Designing a nanobody against a YbaB/EbfC family protein

The target is a YbaB/EbfC family nucleoid-associated protein from Glycomyces: MDFRGTDPEAAIERVAAWRARVDKMAADTRAMSERLEELRCTLGDPNRVVELTVDSGGMLLDLRFSERIRRIPPEEASRIVMETLGEARRRVSEETARVIGETMGEDSRAGQAIADRIRDRLVPAGPEGRR

The starting nanobody, numbered sequentially along its chain: QVQLQQSGGGLVQAGGSLRLSCAASGRTSGIYAMGWFRQAPGKEREFVGGIRWFDGSTTYADSVRGRFTISRDDAKATVYLQMNSLKPEDTAVYYCATRLGLLGPPRPEDYGIWGQGTQVTVSS

Folding the sequences together gives this model.
């Protein structure tokens, strides 16, 4: 619409619509942040040797062993912990992506970029040469 | 996916006992806790008690504490609800449910997979 000769009421309506979109984006971002801040993943290994909890940043908040740890060689216990931690971080990464899609929109390029950065931090490629 | 199969239940005299079973099958490695709930006619479903899958620790609603005991059989992935000193007000459909250890602080909606329900009727 050409602004020359435009009804002042139509201009007011366009500004109001723009403000509504900005307000919605701000609300969506707050909803995303609140859900991510509450996000936890508690996961145990299949044999109930360890159970651990990570937050949305992948920080280990809790680590518990069962009595079964006593029958596990130390190197195997370490492997079980690291594998369980890796899987918990992967599940958090997936849930984070879902939360971002639900709050920011599935087609949001900004949302997708945020989700990709979080995944890269939580689930690194590994030691084999390329990261 | 986890599936829950309940068994036990029935009609019993006041003061009697029953044991309910809840067998989990499928991908049970993600279970955080198993809970027991009950729903009397015309009432909302209420929490009865629960057991942490990892270490077996239990919690109970005040109305059943001291009368009901939850236990588990690790090898069979099965939880039991032993109900003693039953009263007519314990009459309800009893449900077991899983709580998965994903997402957020514990909330009532965190029990996402439910058994089929078992009728318990306690007569005077």
């Amino acid at each position: 619409m050409d602004f020359r000769g435009t009804d002042p009421e139509a201009a007011i309506e366009r500004v109001a619509a723009w403000r509504a979109r900005v307000d919605k984006m701000a609300a969506d971002t707050r909803a995303m942040s609140e859900r991510l801040e509450e996000l936890r993943c508690t996961l145990g290994d299949p044999n109930r040797v360890v159970e651990l909890t990570v937050d949305s940043g992948g920080m280990l908040l809790d680590l518990r062993f069962s009595e079964r740890i006593r029958r596990i060689p130390p190197e195997e216990a370490s492997r079980i912990v690291m594998e369980t931690l890796g899987e918990a971080r992967r599940r958090v990464s997936e849930e984070t992506a879902r939360v971002i899609g639900e709050t920011m929109g599935e087609d949001s390029r900004a949302g997708q970029a945020i989700a990709d950065r979080i995944r890269d931090r939580l689930v690194p490629a590994g030691p084999e040469g390329r990261r | 996916q986890v599936q829950l199969q309940q068994s036990g239940g029935g009609l019993v005299q006041a003061g009697g006992s029953l044991r309910l079973s809840c067998a989990a099958s499928g991908r049970t490695s993600g279970i955080y806790a198993m809970g027991w709930f009950r729903q009397a006619p015309g009432k909302e479903r209420e929490f009865v008690g629960g057991i942490r899958w990892f270490d077996g620790s239990t919690t109970y609603a005040d109305s059943v504490r001291g009368r009901f005991t939850i236990s588990r059989d690790d090898a069979k992935a099965t939880v039991y609800l032993q109900m003693n000193s039953l009263k007519p007000e314990d009459t309800a459909v009893y449900y077991c449910a899983t709580r998965l250890g994903l997402l957020g602080p514990p909330r009532p909606e965190d029990y996402g997979i439910w058994g089929q329900g078992t009728q318990v009727t306690v007569s005077s």

All structures and binding effects here are computed predictions that experiments would have to confirm.

What happens when the nanobody takes S29->L in CDR1 and L102->Y in CDR3? The variant is predicted to weaken binding. S29 only grazes the target's G44 and P46, while L102 rests against its C41. Both replacements are bulkier, but the variant cannot be placed reliably on the target, so the cause is unclear.

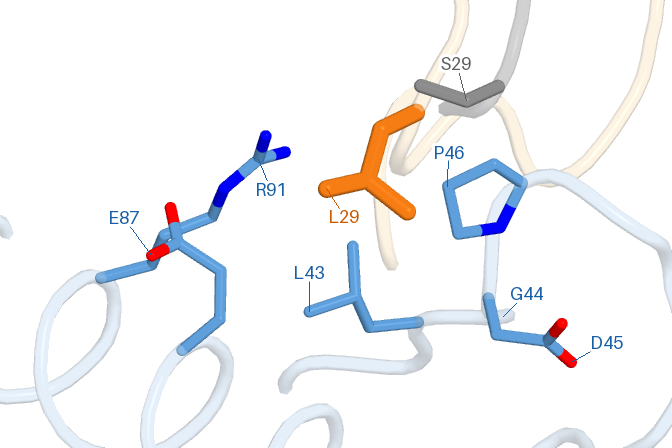
S29->L near the target's G44, P46 and E87, with the old side chain gray, the new one orange and target residues blue. In every panel, a dashed line is a polar contact in that particular model; the text goes by what most predictions agree on, which may be fewer bonds.

How does the starting design fare with R52->N in CDR2 and G112->S in CDR3? Predicted binding weakens. R52 forms a salt bridge with the target's E51, which neutral asparagine cannot do, whereas G112 has no steady contact. The lost charge is a plausible cause, though there is no dependable model of this complex.

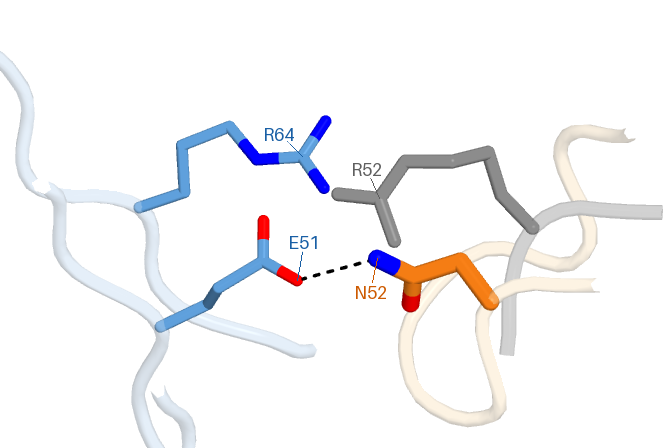
R52->N beside the target's E51 and R64.

What about L103->V and E109->Q, both in CDR3? Together they are predicted to strengthen binding. Valine keeps the backbone hydrogen bond to the target's R40 and leans on that residue instead of E95. Position 109 makes no steady contact either way. CDR1 also engages: S29 meets the target's E87, and the backbones of G30 and I31 hydrogen-bond to its R91 and G44. These gains may outweigh the loss of a salt bridge from the nanobody's D55 to the target's R64. Both changes are carried forward.

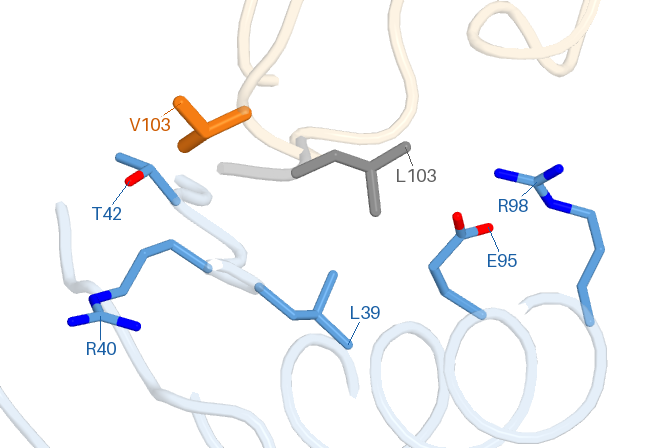
L103->V near the target's R40, T42 and E95.

Building on that, what do R52->M in CDR2 and R107->E in CDR3 do? They are predicted to weaken binding greatly. Methionine cannot form the salt bridge with the target's E51. Glutamate should relieve repulsion between the nanobody's R107 and the target's R98, but no reliable pose emerges to show any benefit.

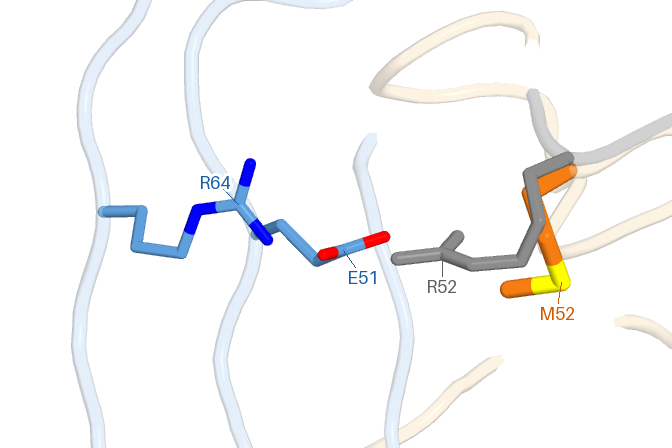
R52->M near the target's E51 and R64, with the variant laid onto the earlier design's pose.

How do S29->A in CDR1 and F54->Q in CDR2 affect the best design so far? Predicted binding falls sharply. The F54 ring lies across the target's R48, V50, E51 and R64 to S66, a broad patch that flexible, polar glutamine may cover poorly. Alanine also removes the hydroxyl beside the target's E87. The variant's placement is uncertain, and either change could be responsible.

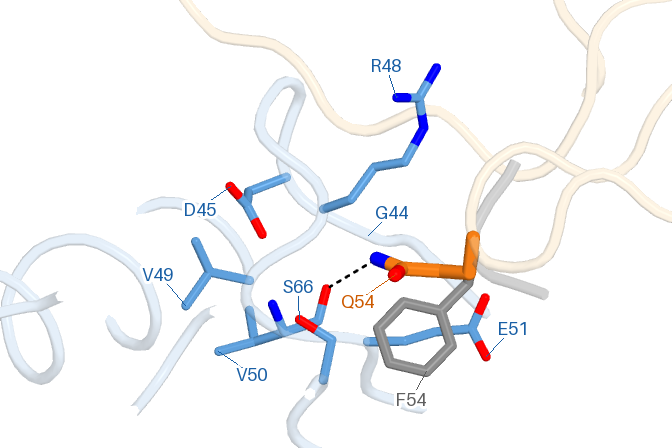
F54->Q among the target's R48, V50, E51 and S66.

What if W53->G in CDR2 accompanies the reversal V103->L in CDR3? The prediction is much weaker binding. W53 lies against the target's R48 and hydrogen-bonds to its P46 backbone, and glycine has no side chain for either job. With no trustworthy pose, the part played by leucine is unknown.

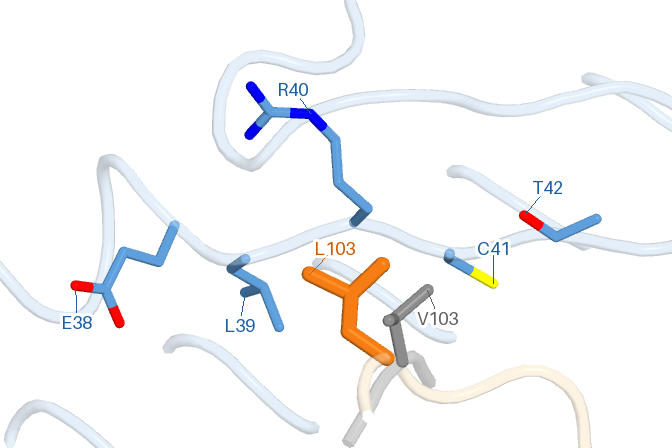
V103->L beside the target's L39, R40 and C41.

And W53->Q on its own? This change is predicted to weaken binding. Glutamine only brushes the target's P46 and R48, and the nanobody's S29 loses touch with the target's E87. Glutamine can donate hydrogen bonds too, so the size and flat face of tryptophan probably matter.

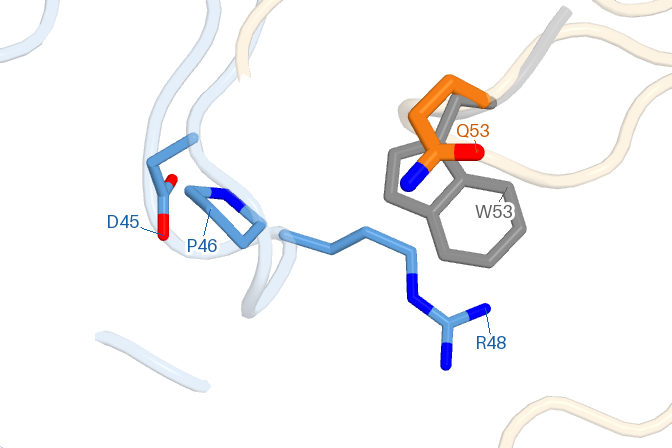
W53->Q near the target's D45, P46 and R48.

What comes of G101->Y and V103->S in CDR3? Predicted binding stays about level. Tyrosine gives up glycine's backbone hydrogen bond to the target's T42, but contacts its C41 and R91 and hydrogen-bonds to E95. Serine keeps the backbone bond to the target's R40. The nanobody shifts, recovering the D55 salt bridge while losing the CDR1 contacts gained earlier. Gains and losses seem to cancel, and neither change is kept.

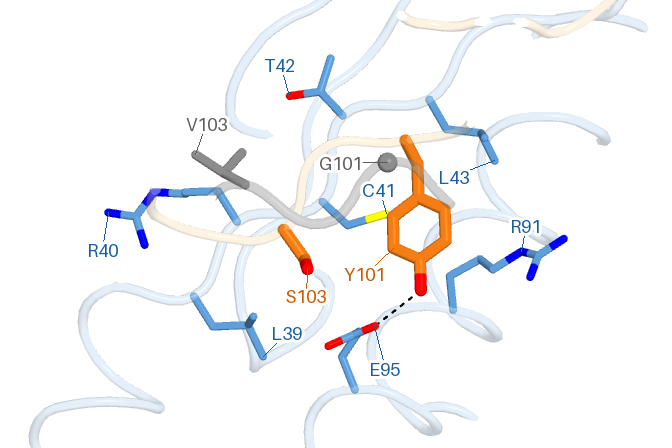
G101->Y and V103->S near the target's R40, C41, T42, R91 and E95.

What is the effect of T28->Q in CDR1 with S57->T in CDR2? The pair is predicted to strengthen binding. T28 touches the target's P46, yet neither new residue has a steady contact in this variant, so the contacts do not explain the gain. This becomes the best design so far.

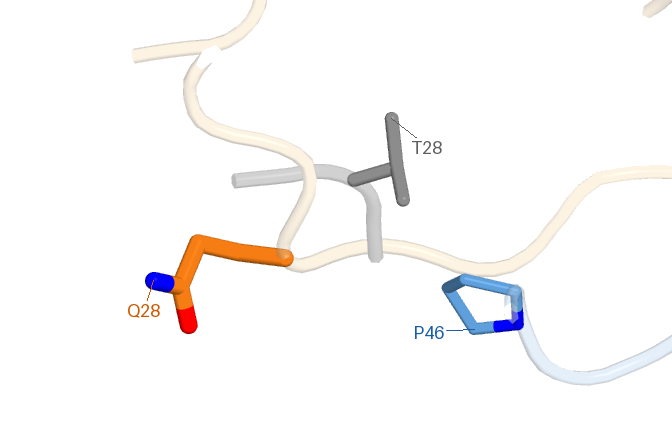
T28->Q near the target's P46.

How does that design respond to F54->L in CDR2 and L100->F in CDR3? Binding is predicted to weaken substantially. Leucine reaches only R48 and E51 of the target patch that F54 covers. F100 settles against the target's L43 and R91, but the backbone hydrogen bonds from the nanobody's positions 30 and 100 to R91 disappear. Both the smaller footprint and the lost bonds may contribute.

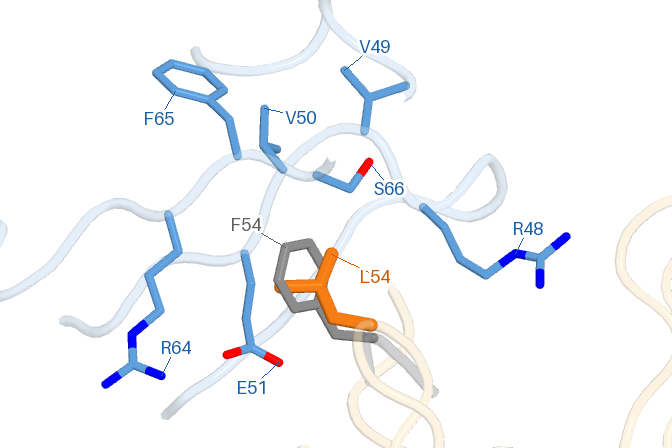
F54->L among the target's R48, V50, E51, R64 and S66.

What happens when R52->N in CDR2 is combined with V103->L in CDR3? Weaker binding is predicted. Leucine keeps valine's contacts with the target's R40, whereas asparagine is left with a faint touch on the target's E51. That points to the missing salt bridge, although the changes are not tested separately.

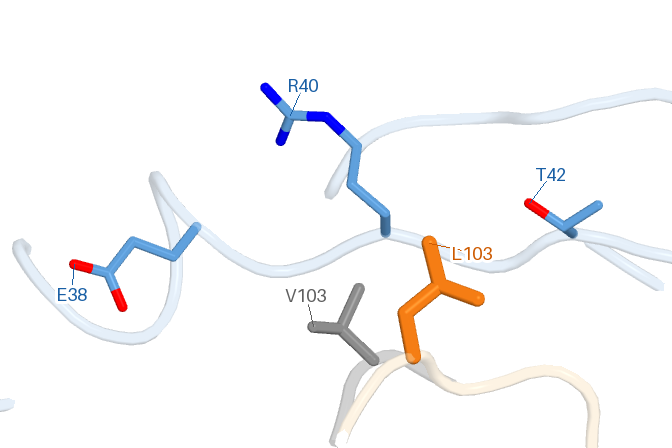
V103->L near the target's E38, R40 and T42.

What about the neighbouring CDR3 changes L100->I and G101->T? They are predicted to weaken binding severely. Threonine contacts the target's C41 and R91, but the backbone bonds from position 100 to R91 and from 101 to T42 vanish, as do CDR1's links to the target's G44, E87 and R91. Both new side chains branch close to the backbone, which may restrict the loop's shape.

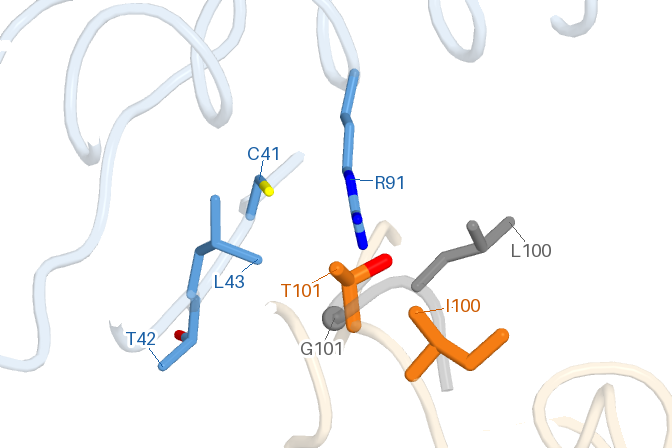
L100->I and G101->T near the target's C41, T42, L43 and R91.

How do Y32->H in CDR1 and L100->E in CDR3 fare? Predicted binding drops steeply. Y32 rests on the target's T42, and histidine offers a smaller ring. Glutamate might seem a natural partner for the target's R91, but L100 holds that residue through its backbone, which needs no charged side chain. The pose is too uncertain to separate the two effects.

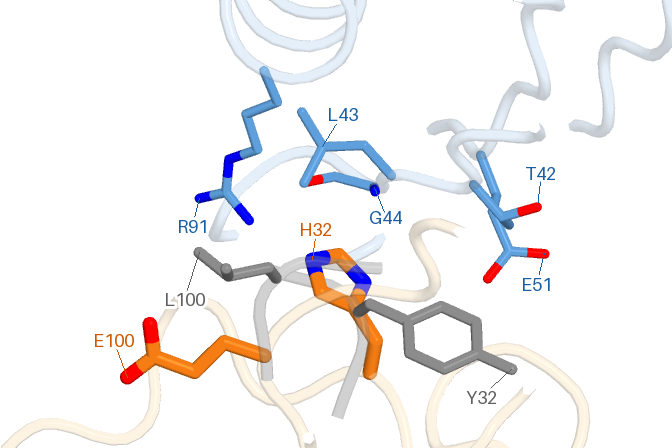
Y32->H and L100->E near the target's T42, G44 and R91.

What does R99->I do in CDR3? It leaves predicted binding essentially unchanged. Arginine only skims the target's R91 and isoleucine has no steady contact, so this side chain appears to contribute little. R99 stays.

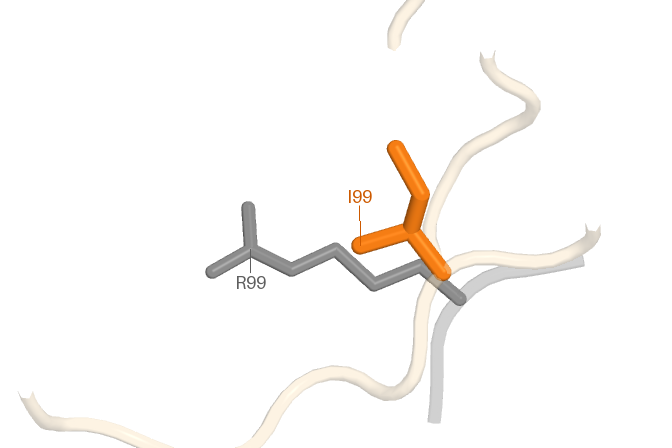
R99->I, with no target residue close enough to be drawn.

What about L102->F, also in CDR3? This change is predicted to strengthen binding. Leucine touches the target's C41 and E95, and phenylalanine extends that contact to L39, R91 and V92. The larger nonpolar ring probably fills the space between the target's strand and helix more completely. F102 joins the best design so far.

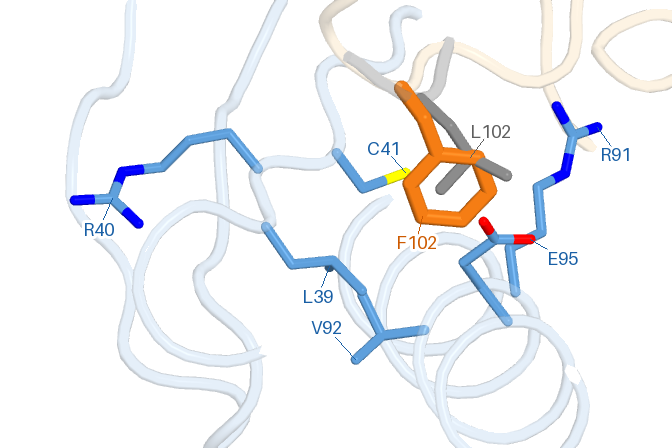
L102->F among the target's L39, C41, R91, V92 and E95.

With that in place, what is the effect of L100->K in CDR3? Predicted binding hardly moves. Lysine preserves the backbone hydrogen bond to the target's R91 despite their like charges, suggesting that backbone placement matters more here than a nonpolar side chain. L100 is retained.

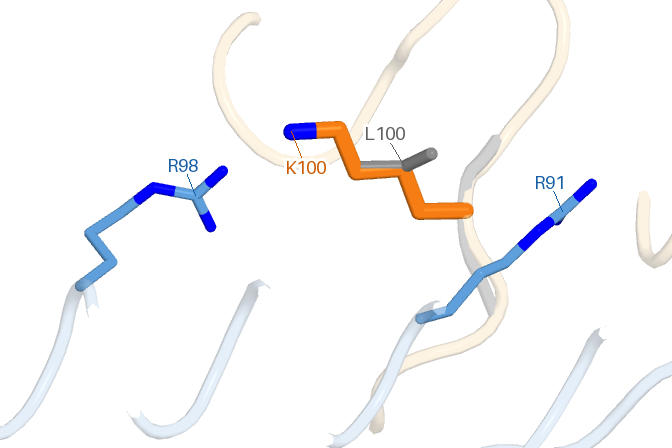
L100->K near the target's R91 and R98.

And G101->Q, one position along? A large weakening of binding is predicted. Glutamine keeps the backbone bond to the target's T42 and adds contact with its C41 and R91, but the nanobody's L100 loses its bond to R91. The new side chain may disturb its neighbour. Tyrosine was tolerated here, but alongside V103->S and in a shifted pose.

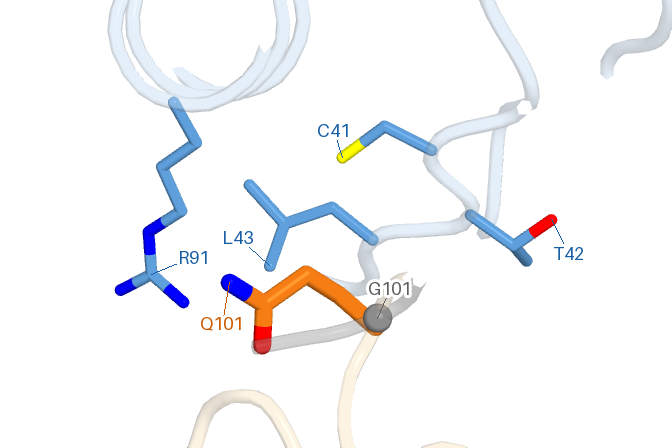
G101->Q near the target's C41, T42 and R91.

What follows from F102->L with P106->L in CDR3? The variant is predicted to bind far more weakly. Leucine at 102 again reaches only the target's C41 and E95, and the nanobody's D74 loses its salt bridge to the target's R68. Position 106 has no steady contact either way, though removing proline might loosen the loop.

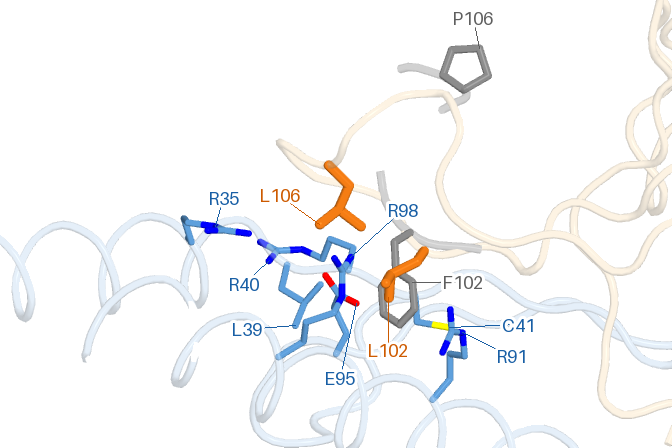
F102->L and P106->L, with the target's L39, C41, R91, E95 and R98.

The best design overall carries T28->Q, S57->T, L102->F, L103->V and E109->Q. It is predicted to bind much more strongly than the starting nanobody, with moderate confidence in its modelled interface: QVQLQQSGGGLVQAGGSLRLSCAASGRQSGIYAMGWFRQAPGKEREFVGGIRWFDGTTTYADSVRGRFTISRDDAKATVYLQMNSLKPEDTAVYYCATRLGFVGPPRPQDYGIWGQGTQVTVSS

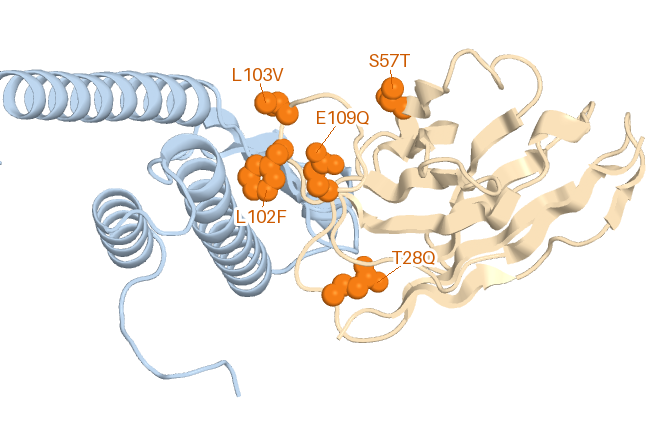
The final complex, with the target pale blue, the nanobody pale orange and side chains that differ from the start as orange spheres.

Against this target, the predictions favor aromatic side chains at key nanobody positions: phenylalanine at 102 between the target's L39, C41 and V92, and tryptophan at 53 against its R48. Variants with paired changes also support, less directly, phenylalanine at 54 over the target's V50 and R64, and arginine at 52 opposite its E51.

They also favor preserving backbone hydrogen bonds from the nanobody's 31, 101 and 103 to the target's G44, T42 and R40, and from 30 and 100 to its R91. Glycine is the safest choice at 101, leucine or lysine suits 100, and valine serves at 103. The changes to avoid are those that shrink the aromatic residues, neutralize position 52, or add side-chain contacts at the expense of those backbone bonds.